Biochemist: The target is a TfoX N-terminal domain-containing protein from Bythopirellula, possibly just one domain of it: MFGGVCFMANGNMCVGAWKGSLVVRLARKKHDETQSETHVRPMDITGKVMRGWALVESAGIKSGSVLKSWVHRAAKFAELLPAK

The starting binder is a nanobody: QVQLVESGGGLVQAGGSLRLSCGASGTSYGFIEMGWYRQASGKQRELVASINFLDIPYYADSVKGRFTISRDNAKNTVYLQMNSLKPEDTAVYYCKAEQQGDEEDIDYWGQGTQVTVSS

The two are predicted to dock like this:
């Protein structure tokens, strides 16, 4: 779905694709809540869990409406970040 | 303590090539993004190229097709291959790395390396 692209908002990554999963950036303070959602895994390819970031497995984005919901959540959060 | 060390700058004739390297030390963790900025005398520092933890690069329009950013398998070293250099590429080139900290993201900067392109 997002084959090797990432969407940026004011210089900040918003959503991306990684090995068939959706990468989303959300609020750090909601990290544990987000990780409790179905098909959500930690983003940790830097060697530690990146709080606020999430991987949504392909099974969790088969529905177009669910995918749009994740993208909307990530875009809404990105609007709160200072421009780079 | 994270430290960024640049190397590879120097004097080169127009049309020539240089390869900049930036190695990070003081951490076993990777970075959200690493990249290169440059600042010419009397001008603002500008982004030249960056590469994120998904290996997706970005290039300023002024360097597209001439410069290539890459990183090695360790993910804590970034390279900038600069081909077809022009006098307007003359600047101090700074390595930047962004890492997730405990409460906020942290930007690290190198001390800079001079690139001078003579006509």
């Amino acid at each position: 779905m997002f084959g090797g692209v990432c969407f940026m908002a004011n210089g900040n990554m918003c959503v991306g694709a990684w090995k068939g999963s959706l990468v989303v950036r959300l609020a750090r303070k909601k990290h544990d809540e987000t990780q409790s959602e179905t098909h959500v895994r930690p983003m940790d390819i830097t060697g530690k869990v990146m709080r606020g970031w999430a991987l949504v497995e392909s099974a969790g984005i088969k529905s177009g409406s669910v995918l749009k919901s994740w993208v909307h959540r990530a875009a809404k959060f990105a609007e709160l970040l200072p421009a780079k | 303590q994270v430290q960024l060390v640049e190397s590879g700058g120097g004097l080169v004739q127009a049309g020539g090539s240089l390869r900049l390297s930036c190695g990070a030390s003081g951490t076993s963790y990777g970075f959200i993004e690493m990249g290169w900025y440059r600042q010419a005398s009397g001008k603002q520092r500008e982004l030249v190229a960056s590469i994120n933890f998904l290996d997706i690069p970005y290039y300023a329009d002024s360097v597209k097709g001439r410069f290539t950013i890459s990183r090695d398998n360790a993910k804590n070293t970034v390279y900038l291959q600069m081909n077809s250099l022009k006098p307007e590429d003359t600047a101090v080139y700074y390595c930047k790395a962004e890492q997730q900290g405990d409460e906020e993201d942290i930007d690290y900067w190198g001390q800079g390396t001079q690139v001078t392109v003579s006509s």

Where does it sit?

Structural biologist: On a hydrophobic patch including target M13, W18, I45, M50 and W53, flanked by basic R25, R28, K48 and R51. Numbering is sequential along each chain, without an antibody scheme. All structures and binding effects here are computed, not measured.

Biochemist: The first candidate changes the binder's CDR3 with Q100S, G101T and D102F. Q100 touches target R28, K48, M50 and R51, while the backbones of G101 and D102 hydrogen-bond to R28. Would binding be better or worse?

Structural biologist: Better, in the prediction, so this becomes the baseline. S100 hydrogen-bonds to target W53, T101 and F102 pair backbones with target R51 and V49, and the new ring lies against target H31, V49 and R51. The loop probably fits more closely, though no single mutation can take the credit.

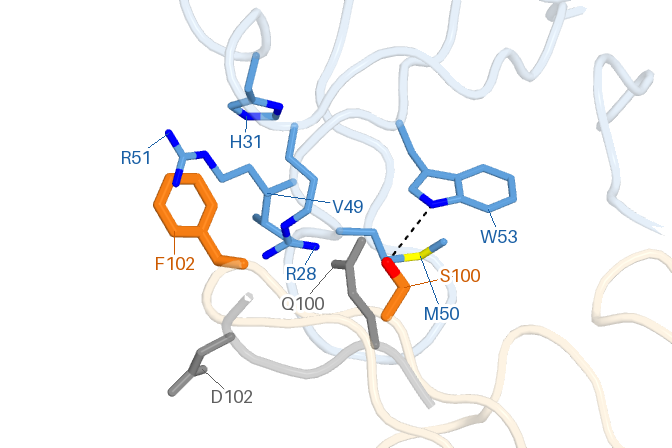
Q100S and D102F near target R28, H31, V49, M50, R51 and W53, with old side chains gray, new ones orange and target residues blue. Each close-up shows one of several predicted models, with close polar atoms joined by dashes; the text counts only contacts that most of the models share.

Biochemist: In CDR2, L54 rests against target M13, G16 and W18. Can I order L54E without losing binding?

Structural biologist: No, predicted binding drops sharply. The nanobody adopts a different pose, with E54 against target R73. The hydrophobic patch probably cannot accommodate a charge.

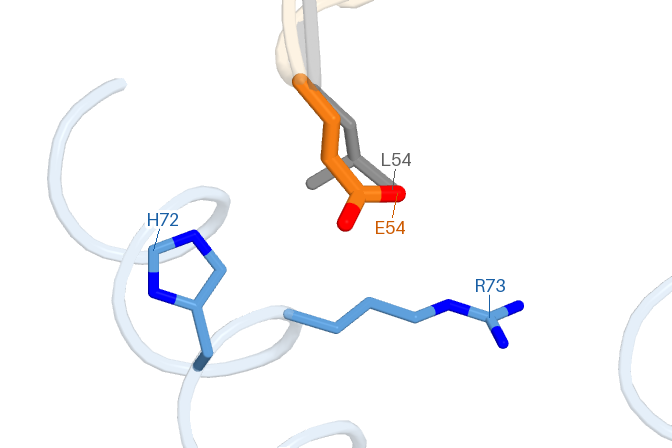
L54E near target H72 and R73, with the old binder laid onto the new pose.

Biochemist: Should F102I, replacing the ring beside target H31, V49 and R51, go into affinity maturation?

Structural biologist: No, it is predicted to undermine binding. I102 keeps only its backbone bond to target R28, and neighboring S100 and T101 lose bonds to target W53 and R51. The ring may help position the whole loop.

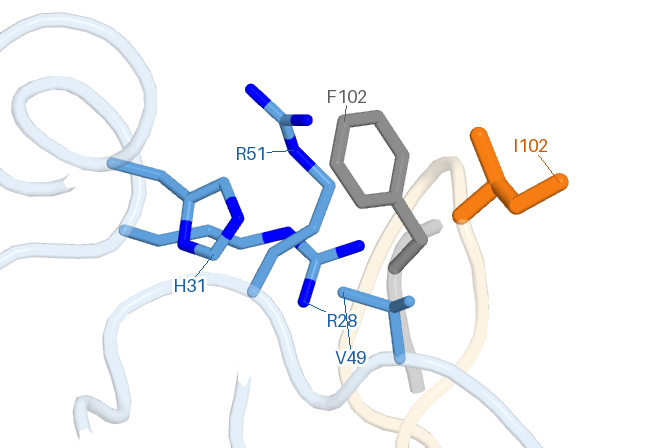
F102I near target R28, H31, V49 and R51.

Biochemist: Does F102L, at that same spot, improve or worsen binding?

Structural biologist: It worsens modelled binding. Leucine reaches target V49 and R51 but misses H31, and the same neighboring bonds disappear. Hydrophobicity alone seems insufficient without the ring's broad, flat face.

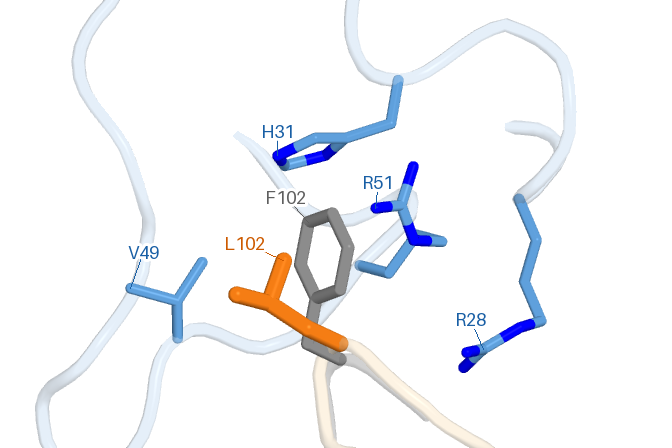
F102L near target R28, H31, V49 and R51.

Biochemist: T101 touches target K48, and its backbone bonds to R28 and R51. What affinity change is expected for T101I?

Structural biologist: A large predicted decrease, with no reliable placement of the binder. Isoleucine keeps threonine's branching but is larger and lacks the hydroxyl, which may not suit this tight, polar spot.

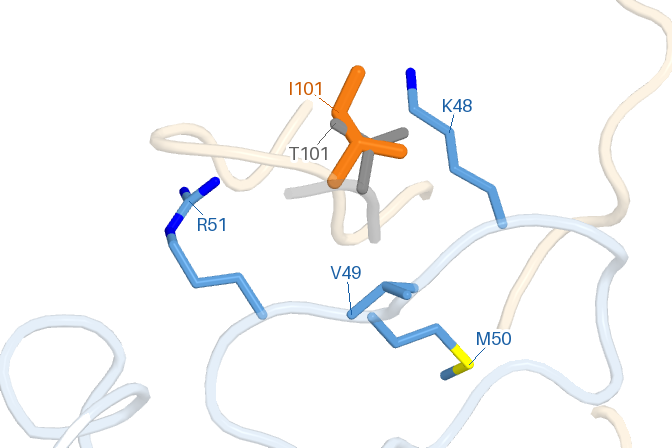
T101I near target K48, V49, M50 and R51.

Biochemist: Y29 in CDR1 lies along target G47 and K48, F53 contacts target M13, M43, I45 and W53, and F102 meets target H31. Would Y29M, F53V and F102R together help or hurt?

Structural biologist: They hurt predicted binding badly, leaving the pose uncertain. Losing these rings probably strips away much of the packing, but the effects cannot be separated.

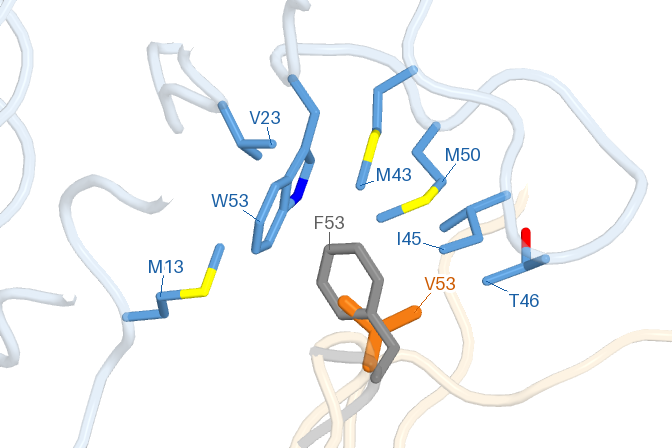
F53V near target M13, V23, M43, I45, T46, M50 and W53.

Biochemist: S100 touches target M50 and hydrogen-bonds to W53. Is S100R safe to order?

Structural biologist: Yes, predicted binding holds steady, though the baseline keeps serine. Arginine retains the M50 contact, drops the hydrogen bond and approaches the positive target R25. That bond therefore looks dispensable.

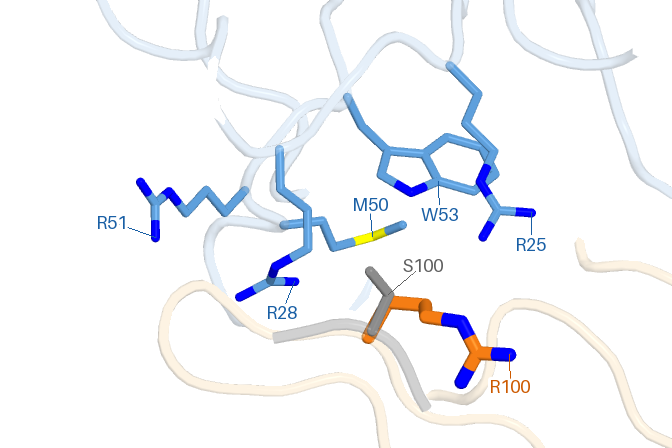
S100R near target R25, R28, M50, R51 and W53.

Biochemist: I32 in CDR1 sits against target M50 and W53. Does I32K belong in the maturation round?

Structural biologist: Yes, it is predicted to boost binding and joins the baseline. Lysine's hydrocarbon stem preserves that packing, and binder F53 gains target T46. Yet the new charge sits near target R25, and contacts elsewhere vanish, including binder E103's salt bridge to target K48. The contacts don't really explain the gain.

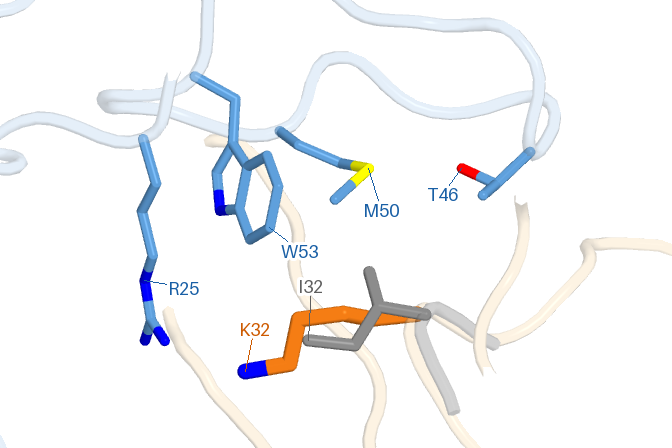
I32K near target R25, T46, M50 and W53.

Biochemist: What do Y29R, F53M and F102V do to binding? They replace the rings at target K48, the hydrophobic patch and H31, respectively.

Structural biologist: They worsen it greatly in the prediction, and no trustworthy pose emerges. Again the aromatics seem hard to replace as a set, even with hydrophobic methionine and valine.

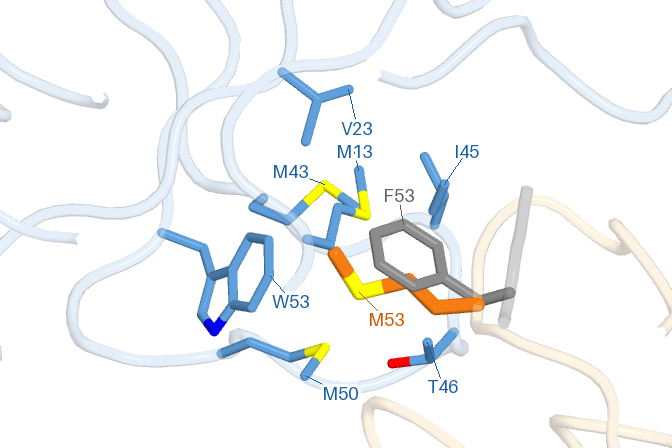
F53M near target M13, V23, M43, I45, T46, M50 and W53.

Biochemist: G30 makes a backbone hydrogen bond with target T46. What change should I expect from G30I?

Structural biologist: None to speak of in computed affinity, so the baseline stands. Isoleucine keeps the bond and adds packing against T46. There appears to be room for a side chain, but little reward.

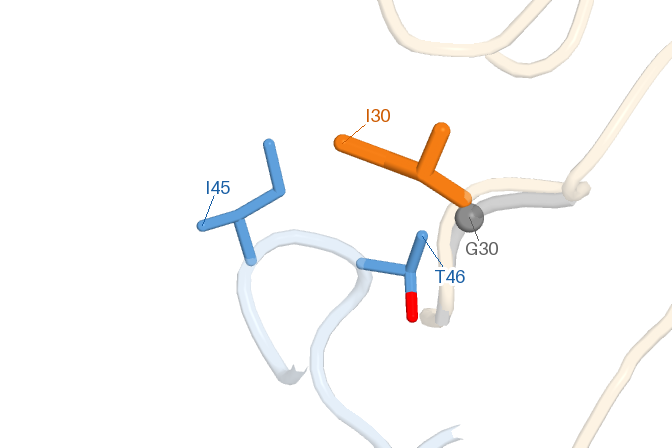
G30I near target I45 and T46.

Biochemist: G30 bonds to target T46, Y58 has no consistent contact, and F102 meets target H31 and R51. Would G30S, Y58S and F102W make a stronger or weaker binder?

Structural biologist: A much weaker one, by prediction, with no dependable pose. Tryptophan might be too bulky at 102, but either serine could also be responsible.

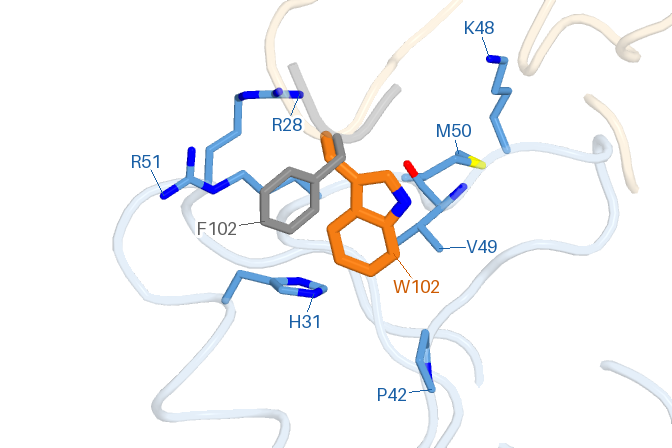
F102W near target R28, H31, P42, K48, V49, M50 and R51, with the variant laid onto the earlier design's pose.

Biochemist: D105 in CDR3 forms a salt bridge with target R28. Can I order D105N without worrying?

Structural biologist: No, predicted binding falls steeply and the placement becomes unreliable. Asparagine has nearly the same shape but no charge, which suggests the salt bridge is an anchor.

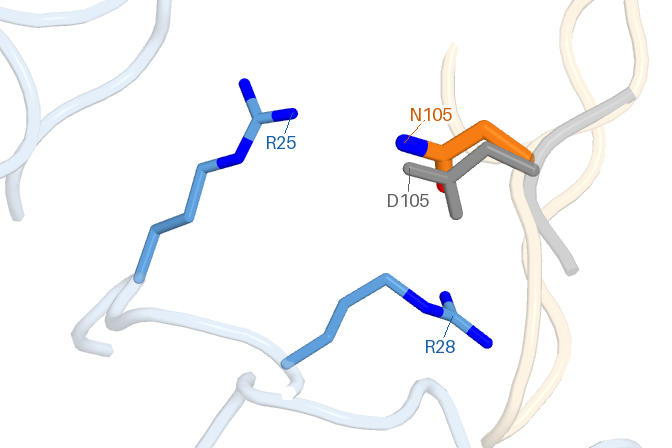
D105N near target R25 and R28, with the variant laid onto the earlier design's pose.

Biochemist: Y29 covers target G47 and K48. Should Y29S go into maturation?

Structural biologist: No, modelled binding declines. Serine still touches K48 but loses G47. Glycine leaves the backbone exposed, and a flat ring probably covers it better.

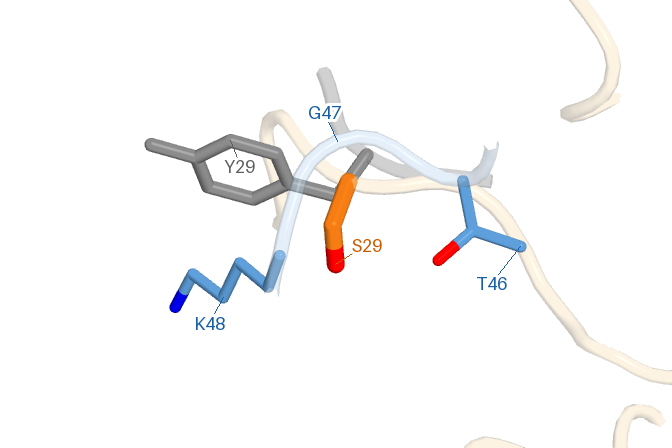
Y29S near target T46, G47 and K48.

Biochemist: L54 contacts target M13 and W18, E103's backbone bonds to target R28, and E104 just grazes R28. Do L54R, E103P and E104L improve or worsen binding?

Structural biologist: They worsen predicted binding severely, with no credible pose. A charge at 54 is suspect, as with glutamate, but removing acids beside a basic surface could contribute.

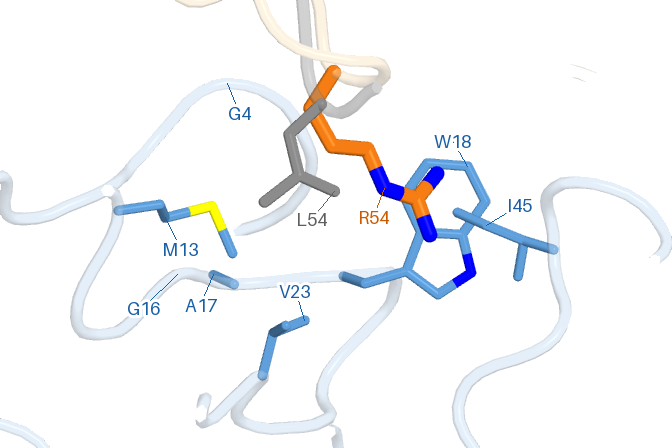
L54R near target G4, M13, G16, A17, W18, V23 and I45, with the variant laid onto the earlier design's pose.

Biochemist: K32 lies against target M50 and W53, L54 against M13 and W18, and F102 against H31 and R51. What is expected from K32F, L54P and F102L?

Structural biologist: A large decrease in computed affinity. F32 spreads onto target M13 and M43, which binder F53 loses, so the rings may compete. P54 keeps only target W18, and L102 again misses H31. The blame may be shared.

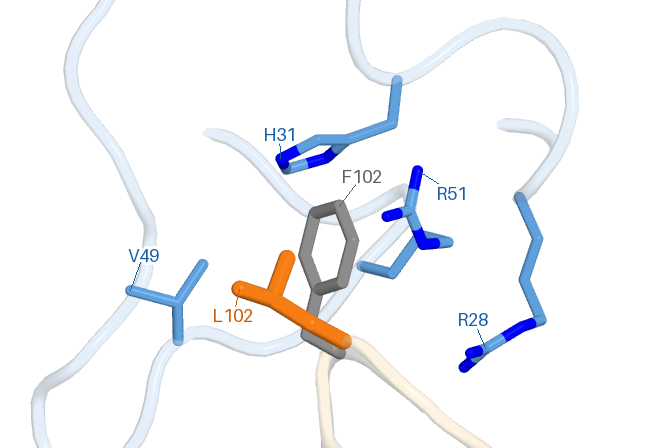
F102L near target R28, H31, V49 and R51.

Biochemist: G30 and E103 bond through their backbones to target T46 and R28, and S100 touches target M50. Would G30A, S100N and E103P be better or worse?

Structural biologist: Far worse, the prediction says. A30 and P103 keep those bonds and N100 adds some to target K48 and R51, but binder T101 loses its pairing with R51 and F102 its bond to R28. Proline or asparagine may be distorting the loop.

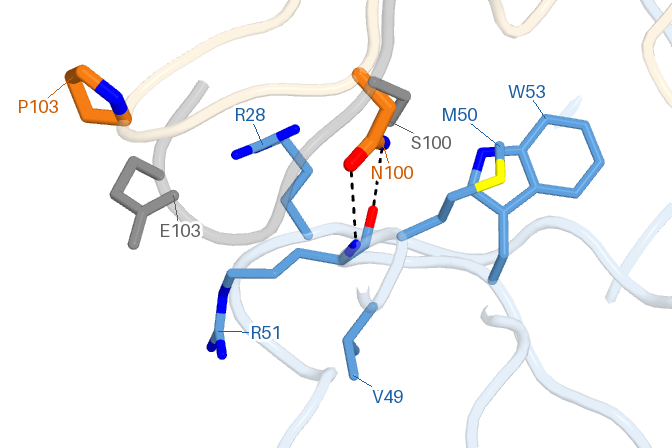
S100N and E103P near target R28, V49, M50, R51 and W53.

Biochemist: F31 only brushes target T46, while K32 and S100 both touch target M50, with K32 also at W53. Can I safely order F31L, K32Y and S100Q?

Structural biologist: No, predicted binding drops. The old contacts largely persist and Q100 hydrogen-bonds to target W53, while binder F53 loses target M50. Those small shifts offer no clear explanation.

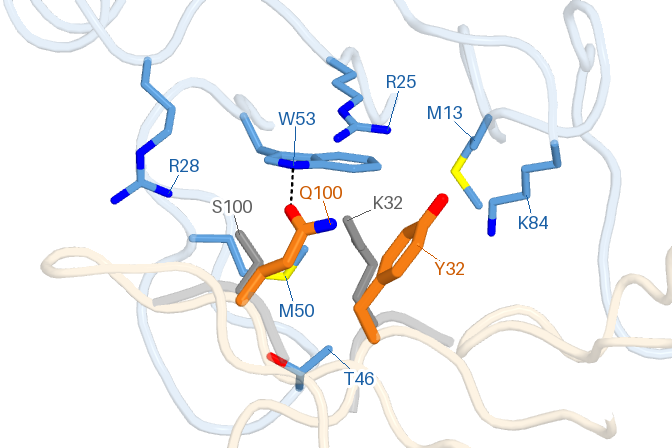
K32Y and S100Q near target M13, R25, R28, T46, M50, W53 and K84.

Biochemist: G30 pairs with target T46, and neither D55 nor Q99 has a lasting contact. Should G30I, D55N and Q99E go into maturation?

Structural biologist: Yes, they raise predicted binding and enter the baseline. I30 leans on T46, N55 stays clear of the target, and E99 grazes target K48. Since G30I alone looks neutral, the gain probably needs at least one of the others. An acid near the basic rim is plausible, but unproven.

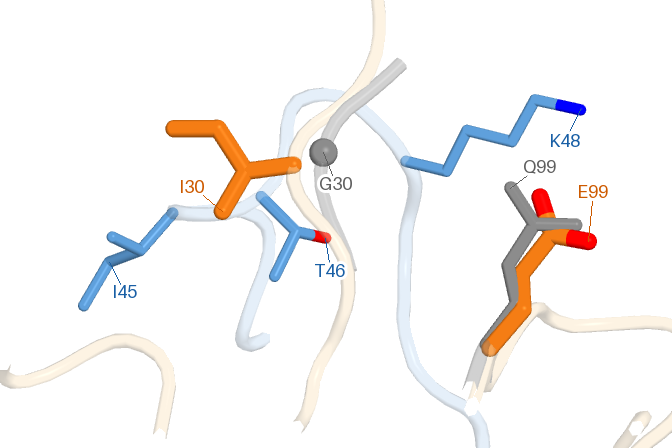
G30I and Q99E near target I45, T46 and K48.

Biochemist: K32 and S100 touch target M50, K32 also meets W53, and L54 sits against target M13, G16 and W18. How do K32L, L54F and S100M affect binding?

Structural biologist: They weaken it greatly in the prediction. L32 and F54 both contact target M13, which binder F53 loses, while F54 shifts toward target C6, V23 and I45, and M100 reaches W53. Extra hydrophobic bulk seems to rearrange the interface rather than tighten it.

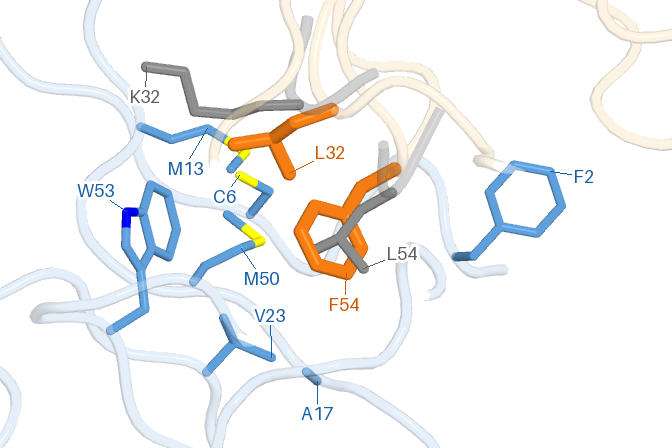
L54F and K32L near target F2, C6, M13, A17, V23, M50 and W53.

Biochemist: Which design comes out best overall?

Structural biologist: The one carrying G30I, I32K, D55N, Q99E, Q100S, G101T and D102F. Its modelled interface is confident, and it is predicted to bind far better than the start: QVQLVESGGGLVQAGGSLRLSCGASGTSYIFKEMGWYRQASGKQRELVASINFLNIPYYADSVKGRFTISRDNAKNTVYLQMNSLKPEDTAVYYCKAEESTFEEDIDYWGQGTQVTVSS

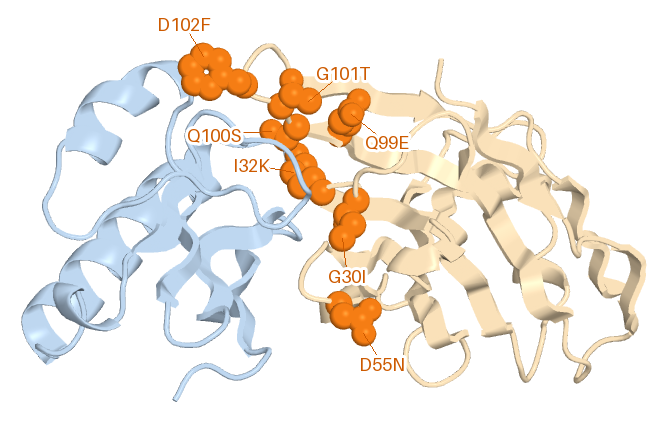
The final complex, with the target pale blue, the binder pale orange and side chains differing from the start as orange spheres.

Biochemist: So what does this target want from a binder?

Structural biologist: The predictions favor a well-fitted hydrophobic core with a polar rim. Binder F53 and L54 cover the patch around target M13, W18 and I45, though F53 is never varied alone. Y29 supplies a ring over target G47 and K48. In CDR3, the favored residues are threonine at 101 and phenylalanine at 102, pairing backbones with target R51 and V49, and an acid at 105 for target R28. Binder E33 and E98 also form salt bridges with target K84, although their importance is untested. Lysine is preferred to isoleucine at 32, while positions 30 and 100 tolerate some variation.

They argue against a charge at 54, isoleucine at 101, aliphatic replacements at 102, serine at 29 and neutralizing D105. On the weaker evidence of combined mutations, they also disfavor proline at 103 and crowding the hydrophobic patch around F53.